# Designing a minibinder against Cmr5

The starting design is a helical minibinder of 69 residues, modelled against the CRISPR type III-B/RAMP module-associated protein Cmr5 from Cyanophyceae. Every structure and binding effect described here is computed, not measured in a laboratory.

Target sequence: MLKLDTRYFSQFAYTGLEEVKKTVDEENYKKATSIVQGLPSYISTWGLHRLCGDGIKYAQTKSENTKYKGQVYQEFLKTLQSLSKVDFNDQCPQTLIKMDLTIYTGLNRLAIELAREWSFWAPAILGEAEET

Starting binder: SVDAAADRWRASVRESKSLVVLMAYLLFALENGRPKEAAKFYEDIRSGLSPEDRKHVKPLVDAVIRAAQ

Structure prediction before any mutation:
């Protein structure tokens, strides 16, 4: 299998994860790595519309020990907007739910590849994943 | 089959005229060992892309061209 050797995805991944590092409290960096490493499976199983919804849910939580999950999800979606040039609203799952199926399918394909690239870089930027 | 999926992807690119669908097709072609046909397809449609879109997709297109050699 040919690997995607463009470094194009790497620059988006590195930039997005640096934003996660600025946003998430340091005590949660390694947990954020674990969340990132689950993104490829999450997206392939549930899709971007569910990820968007979960991002909003966790960002609104009063629990400081789970808010970081929303921060990771929302920053991933912002990175995806930059990579894909698709105009969806990461604060409104309806923009993904009602998206043209062909465009949505292409977007999910790119998202899975971006998530794999995030998974590769996350340990270097945020530290090795913490067991949960 | 891979041939049938590739036909559907190319049709989807032409119908949607969407950059993200083109990028998804190029990724599909690389993952399935079809870089020569993807390079030929890009040459067929590149004139319909804006200069900005051609610049945005260039690194992925370059990877396809390298794999096709």

The binder lays helix 2 across the target. Its Val20, Val21, Met23, Ala24 and Leu27 cover a largely nonpolar surface that includes target Ile103, Gly106 and Leu110, while Glu31 forms a salt bridge with target Arg109. From helix 4, His56 and Pro59 reach target Tyr8.

Each variant is made from the working design, the best so far, and compared with it. Residues belong to the binder unless marked as the target's.

## Alanine 24 to leucine

Q: Is predicted binding gained or reduced with alanine 24 to leucine?

A: Greatly reduced. Ala24, in helix 2, rests against target Gly106 and Arg109, and with leucine no reliable pose emerges. Glycine lets a neighbouring helix come very close, probably too close to fit leucine between them.

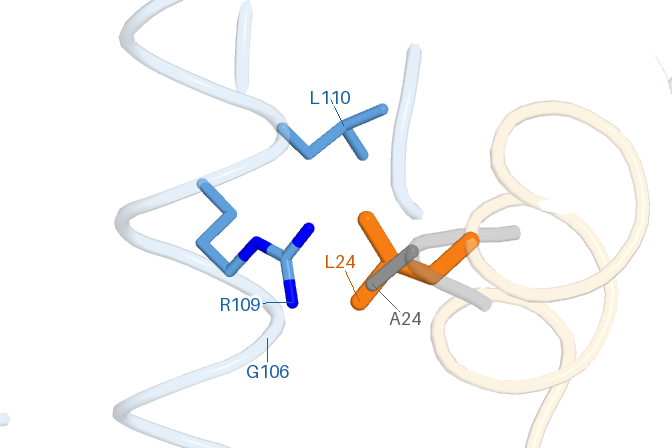
Alanine 24 to leucine beside target Gly106, Arg109 and Leu110, with the old side chain gray, the new one orange and target residues blue. Throughout, dashed lines are the polar contacts of just the one model drawn; the discussion ignores those that don't recur across predictions.

## Methionine 23 to isoleucine

Q: Would methionine 23 to isoleucine be expected to help or hurt the interaction?

A: Hurt, badly. Both side chains touch target Leu110, but His56 loses its hydrogen bonds to target Tyr8, despite new packing by Pro35 and Leu60. Isoleucine branches next to the backbone and may fit here less easily than flexible methionine.

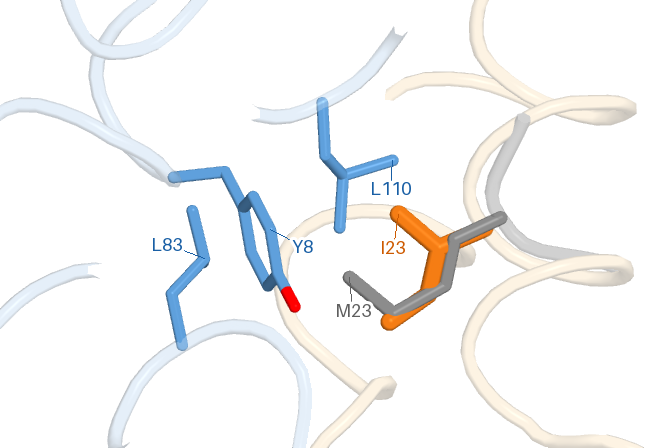
Methionine 23 to isoleucine, with target Tyr8, Leu83 and Leu110.

## Serine 16 to threonine, leucine 60 to valine

Q: Is this variant likely to gain or lose affinity?

A: Likely to lose a great deal. In helix 1, threonine packs against target Thr102 and Ile103, where serine only grazed Thr102. Position 60, in helix 4, brushes target Leu4 either way, and Leu27 loses target Leu110. These modest shifts do not explain so large a drop.

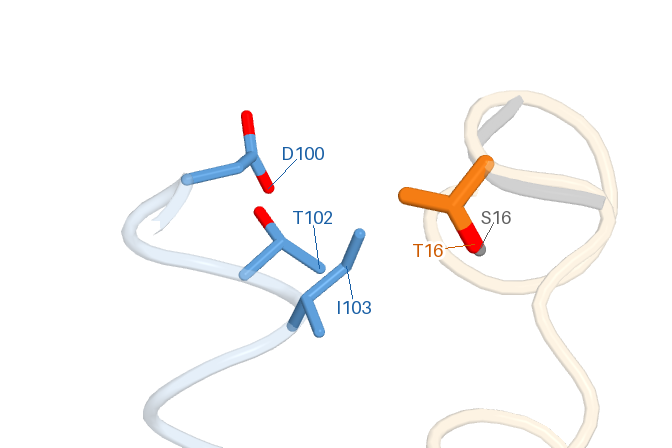
Serine 16 to threonine, with target Asp100, Thr102 and Ile103.

## Leucine 19 to phenylalanine, alanine 24 to arginine

Q: Would these replacements disrupt predicted binding?

A: Yes, severely, leaving no dependable pose. Leu19, in helix 2, only skimmed target Lys85. Arginine at 24 would bring bulk and a positive charge up against target Arg109, a plausible cause, though phenylalanine may contribute.

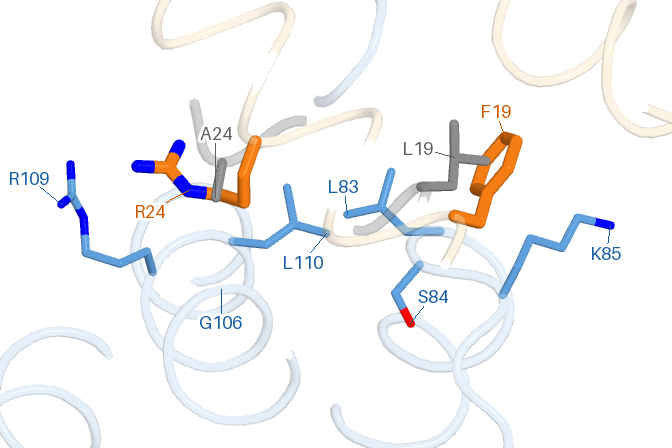
Leucine 19 to phenylalanine and alanine 24 to arginine, with target Lys85, Gly106 and Arg109.

## Alanine 24 to valine, leucine 27 to methionine

Q: Is computed binding gained or reduced with this pair?

A: Sharply reduced, and the binder sits differently. Val24 touches target Gly106 and Leu110. Leu27 had nestled among target Leu4, Phe9, Leu110 and Glu113, whereas Met27 meets only target Arg109. Even valine may be too wide at 24, but the two effects cannot be separated.

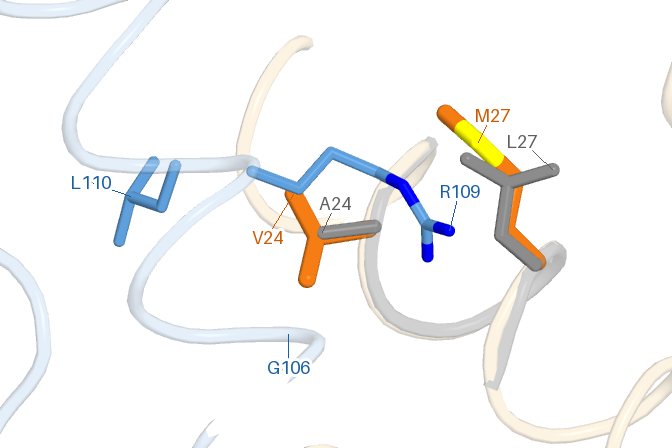
Alanine 24 to valine and leucine 27 to methionine near target Gly106, Arg109 and Leu110, with the old binder laid onto the new pose.

## Valine 20 to tyrosine, leucine 27 to histidine

Q: Would these replacements be predicted to help or hurt?

A: Hurt greatly, with no convincing placement of the binder. Val20 had fitted among target Ser84, Val86, Leu107 and Leu110. Tyrosine may overfill that space, while histidine brings polar atoms to Leu27's mostly greasy site.

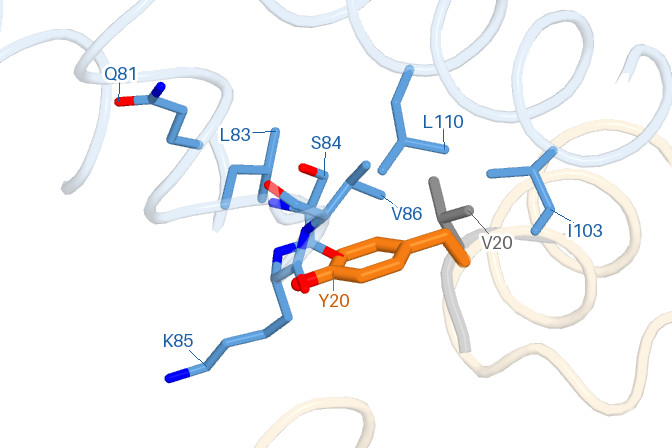
Valine 20 to tyrosine, laid onto the earlier design's pose, with target Ser84, Val86 and Leu110.

## Alanine 24 to glycine, leucine 60 to isoleucine

Q: Is a gain or loss of affinity likely with this variant?

A: A large loss is likely. Glycine hardly reaches target Gly106 and Arg109, and Ile60 gives up the light touch on target Leu4. Ser18 also loses target Ile103, and His56 loses a hydrogen bond to target Tyr8. Glycine may leave a gap and loosen the helix, although the change at 60 could matter too.

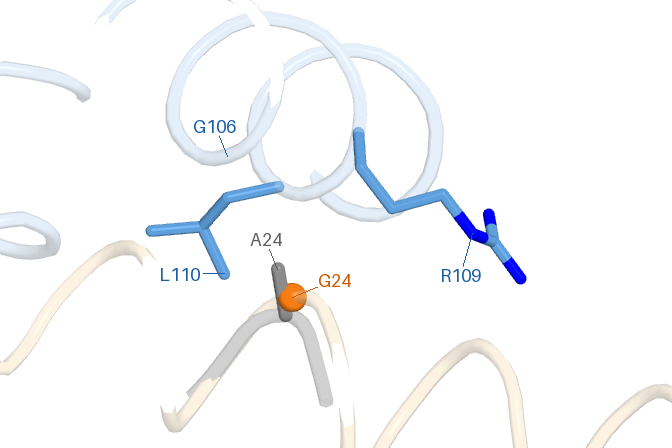
Alanine 24 to glycine, with target Gly106, Arg109 and Leu110.

## Asparagine 32 to alanine

Q: Would asparagine 32 to alanine disrupt binding in the model?

A: No, binding looks undisturbed. Neither side chain at this helix 2 position keeps a contact with the target, and Leu27's loss of target Leu4 has little apparent cost. The working design stays as it is.

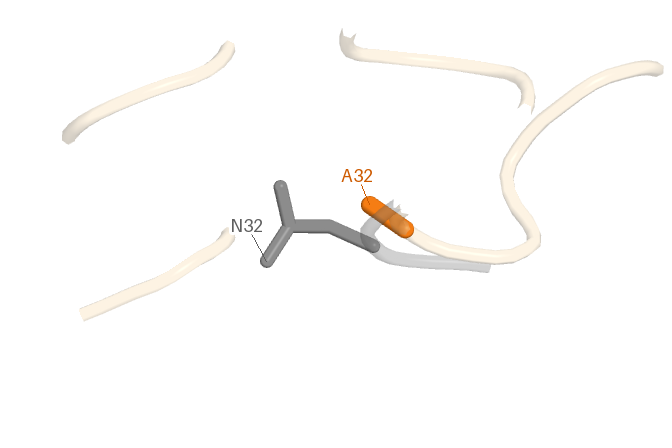
Asparagine 32 to alanine, with no target residue close enough to draw.

## Methionine 23 to glutamine, leucine 27 to phenylalanine

Q: Is predicted binding gained or reduced with these replacements?

A: Reduced. Glutamine keeps the contact with target Leu110 and adds hydrogen bonds to target Tyr8 and the backbone of target Leu83. Phe27 retains target Leu4, Phe9 and Leu110 but loses target Glu113. The new bonds look useful, so the rigid ring may be the burden.

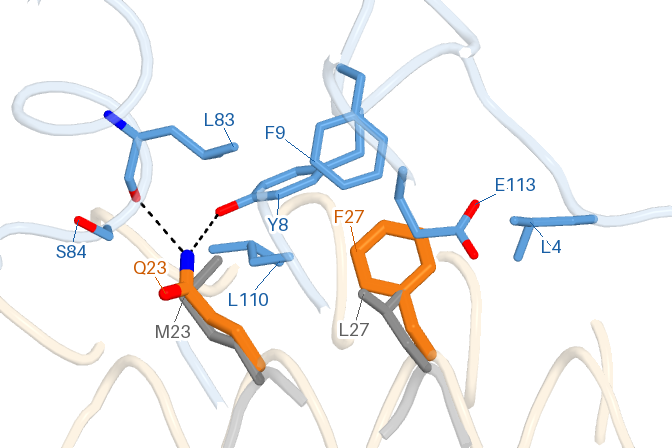
Methionine 23 to glutamine and leucine 27 to phenylalanine, with target Tyr8, Phe9, Leu83 and Leu110.

## Serine 16 to glutamine, alanine 24 to phenylalanine

Q: Would this pair be expected to help or hurt the interaction?

A: Hurt severely, and the model finds no trustworthy pose. Ser16 made only a glancing contact with target Thr102. Crowding of the ring against target Gly106 is the likelier cause, since leucine alone at 24 had the same result.

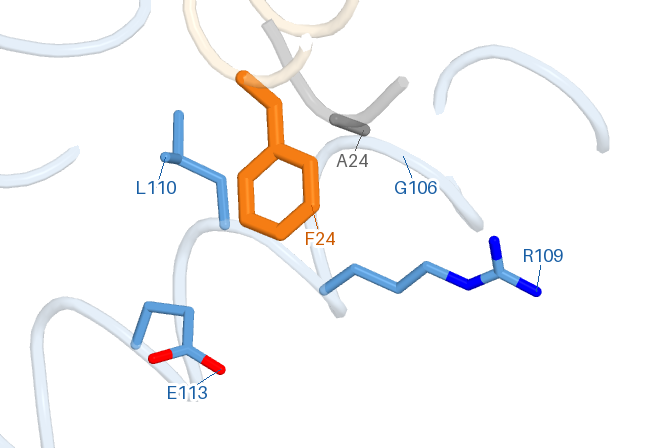
Alanine 24 to phenylalanine, with target Gly106, Arg109, Leu110 and Glu113.

## Valine 57 to isoleucine, alanine 63 to serine

Q: Is this variant likely to gain or lose affinity?

A: Likely to gain. Neither of these helix 4 positions had a lasting contact. Now Ile57 grazes target Tyr8, Ser63 lightly meets target Leu4 and Asp5, and Met23 also packs against target Tyr8. Slightly longer side chains may seat this edge better. Both replacements enter the working design.

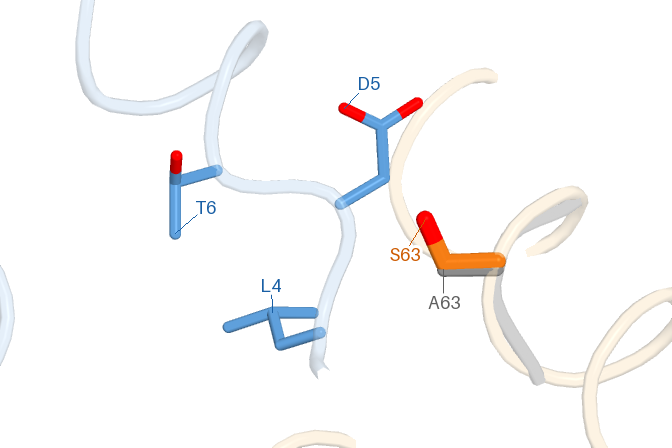
Alanine 63 to serine, with target Leu4, Asp5 and Thr6.

## Glutamate 31 to phenylalanine, arginine 66 to glutamine

Q: Would these replacements disrupt predicted binding?

A: Yes, it weakens. Glu31's salt bridge to target Arg109 disappears, as does the one from Arg66, in helix 4, to target Asp5. Phe31 packs against target Leu2, Leu4 and Glu113, but Leu27 loses target Leu110. The new packing apparently cannot make up for these losses.

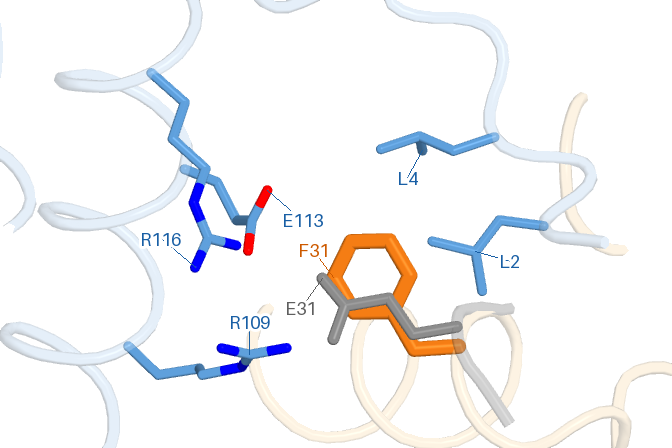
Glutamate 31 to phenylalanine, with target Leu2, Leu4, Arg109 and Glu113.

## Alanine 24 to serine

Q: Is modelled binding gained or reduced with alanine 24 to serine?

A: Neither; it is about unchanged. Serine keeps alanine's contacts and adds a hydrogen bond to the backbone of target Gly106, while Leu27 loses target Leu110. Serine seems small enough to fit but offers no net benefit, so alanine stays.

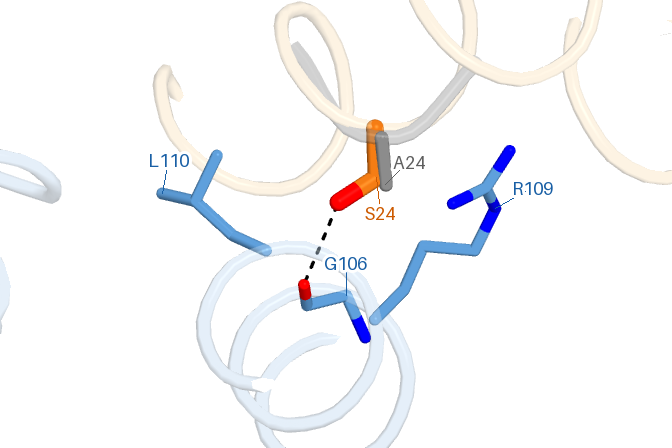
Alanine 24 to serine, with target Gly106, Arg109 and Leu110.

## Glutamate 31 to glutamine

Q: Would glutamate 31 to glutamine be predicted to help or hurt?

A: Neither, really. Glutamate attracts target Arg109 but sits near the like charge of target Glu113. Neutral glutamine hydrogen-bonds to both, perhaps trading lost attraction for relieved repulsion. Val20 and Leu27 lose target Leu110, and the working design keeps glutamate.

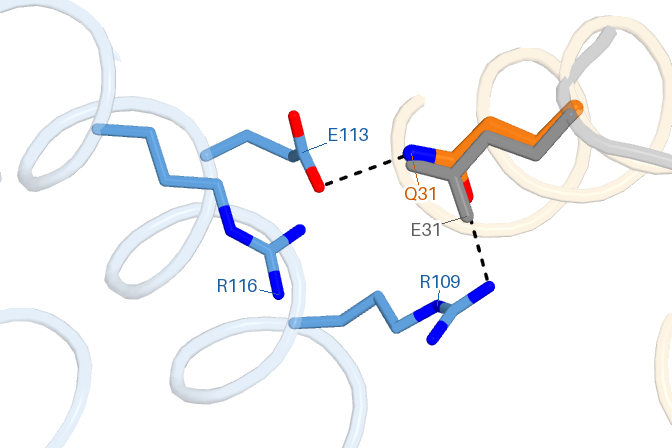
Glutamate 31 to glutamine, with target Arg109, Glu113 and Arg116.

## Serine 18 to glycine, isoleucine 57 to phenylalanine

Q: Is affinity likely to rise or fall with this pair?

A: Likely to fall steeply. In the loop before helix 2, glycine keeps little of serine's contact with target Ile103. Phe57 meets target Lys85 instead of target Tyr8. Val20 shifts from target Ser84 toward target Ile103 and Gly106, and Trp9 loses target Gly106. A looser loop or the bulky ring could be unsettling the fit.

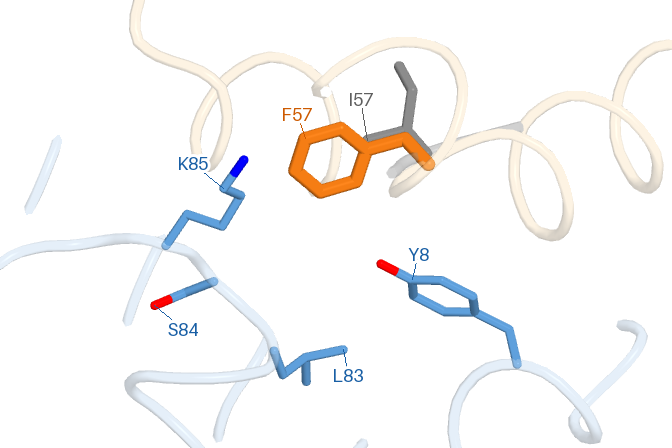
Isoleucine 57 to phenylalanine, with target Tyr8, Leu83, Ser84 and Lys85.

## Proline 59 to methionine

Q: Would proline 59 to methionine disrupt binding in the model?

A: No, it enhances predicted binding. Proline touched only target Tyr8, while methionine also reaches target Arg7, though Leu27 loses target Glu113. The longer side chain probably helps, and restoring a backbone NH may steady helix 4. Met59 joins the working design.

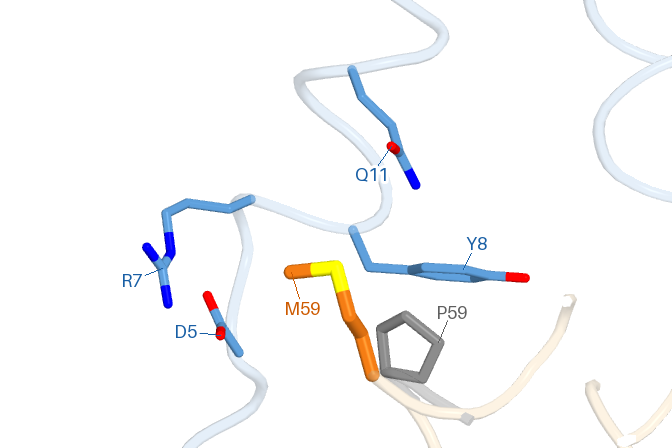
Proline 59 to methionine, with target Asp5, Arg7, Tyr8 and Gln11.

## Serine 16 to threonine, methionine 23 to glutamine

Q: Is predicted binding gained or reduced with these replacements?

A: Gained. Thr16 packs against target Thr102 and Ile103. Met23 had leaned on target Tyr8, Leu83 and Leu110; glutamine keeps the last and hydrogen-bonds to the Tyr8 side chain and Leu83 backbone. His56 loses a hydrogen bond to target Tyr8, and Glu31 is no longer close to target Glu113.

Both replacements are carried forward. Each appeared earlier in a losing pair, which suggests that their partners, Val60 and Phe27, were the liabilities, although the working design has since changed.

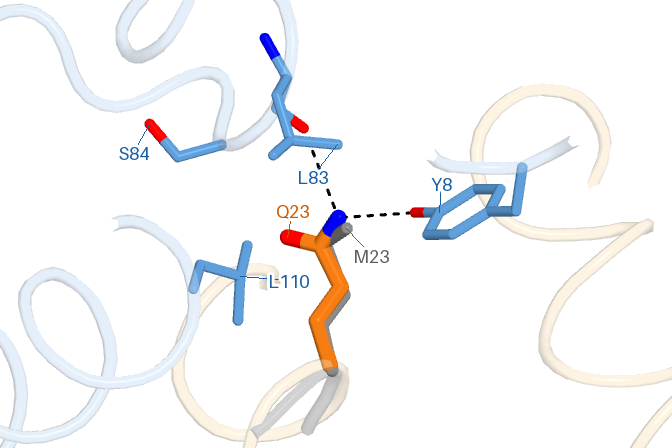
Methionine 23 to glutamine, with target Tyr8, Leu83, Ser84 and Leu110.

## Glutamine 23 to methionine, methionine 59 to proline

Q: Would these reversions be expected to help or hurt?

A: Hurt. Position 23 loses its hydrogen bonds, and position 59 loses target Arg7. His56 regains a bond to target Tyr8, but Leu27 and Leu30 leave target Met1, and Asp53 loses its salt bridge to target Lys85. This supports Gln23 and Met59 together without ranking them.

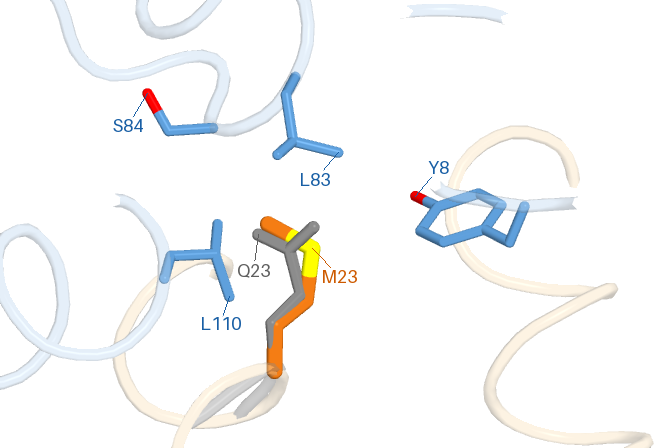
Glutamine 23 to methionine, with target Tyr8, Leu83, Ser84 and Leu110.

## Isoleucine 57 to leucine, methionine 59 to tyrosine

Q: Is this variant likely to gain or lose affinity?

A: Likely to lose heavily. Leu57 grazes target Tyr8 as isoleucine did. Tyr59 keeps target Tyr8 but misses target Arg7, and Leu27 loses target Met1 and Leu110. A stiff ring may follow this surface less well than methionine, though leucine could share responsibility.

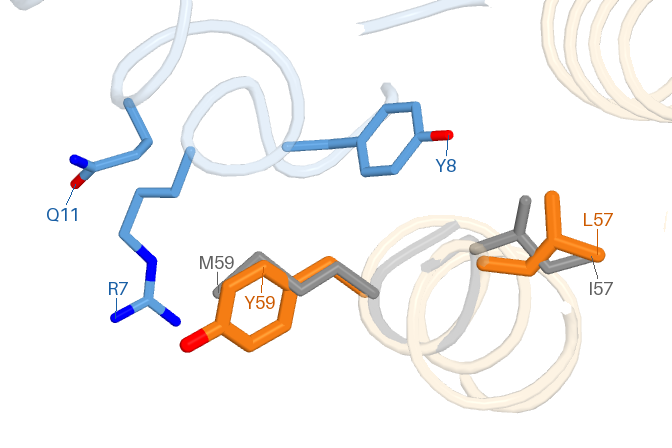
Isoleucine 57 to leucine and methionine 59 to tyrosine, with target Arg7, Tyr8 and Gln11.

## The final design

The best design carries serine 16 to threonine, methionine 23 to glutamine, valine 57 to isoleucine, proline 59 to methionine and alanine 63 to serine. Its predicted binding is far better than the starting design's, and its interface is modelled with confidence.

Final binder: SVDAAADRWRASVRETKSLVVLQAYLLFALENGRPKEAAKFYEDIRSGLSPEDRKHIKMLVDSVIRAAQ

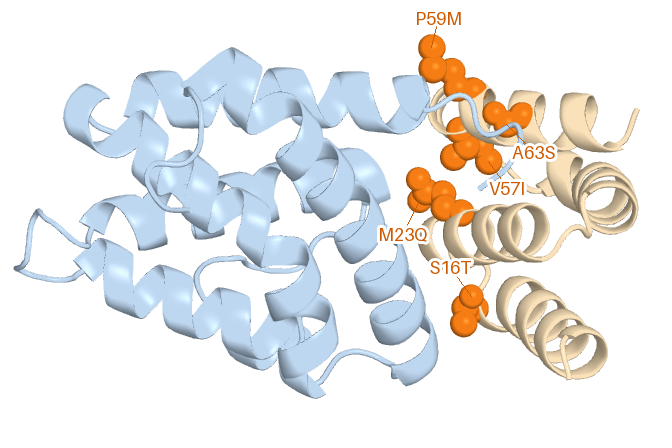
The whole final complex, with the target pale blue, the binder pale orange and side chains that differ from the start as orange spheres.

## What this target wants

The predictions favor a close-fitting helix 2. Position 24 needs a small side chain, alanine or serine, over target Gly106. Val20, Val21 and Leu27 supply compact nonpolar packing around target Ile103, Leu107, Leu110 and Phe9. Glutamine suits position 23, where it can hydrogen-bond to target Tyr8 and Leu83, and either glutamate or glutamine serves at 31, facing target Arg109.

Around this core, the favored design sets Thr16 against target Thr102 and Ile103, and flexible Met59 over target Arg7 and Tyr8. His56 and Ser63 hydrogen-bond to target backbone, while Glu52 and Asp53 pair with target Lys85. Among the adopted replacements, only Met59 shows its benefit in isolation.

The predictions argue most directly against bulk at 24 and isoleucine at 23. With less certainty, because these changes came in pairs, they also disfavor glycine at 18 or 24, replacing Leu27 or Leu60, and aromatic rings at 20, 31, 57 or 59.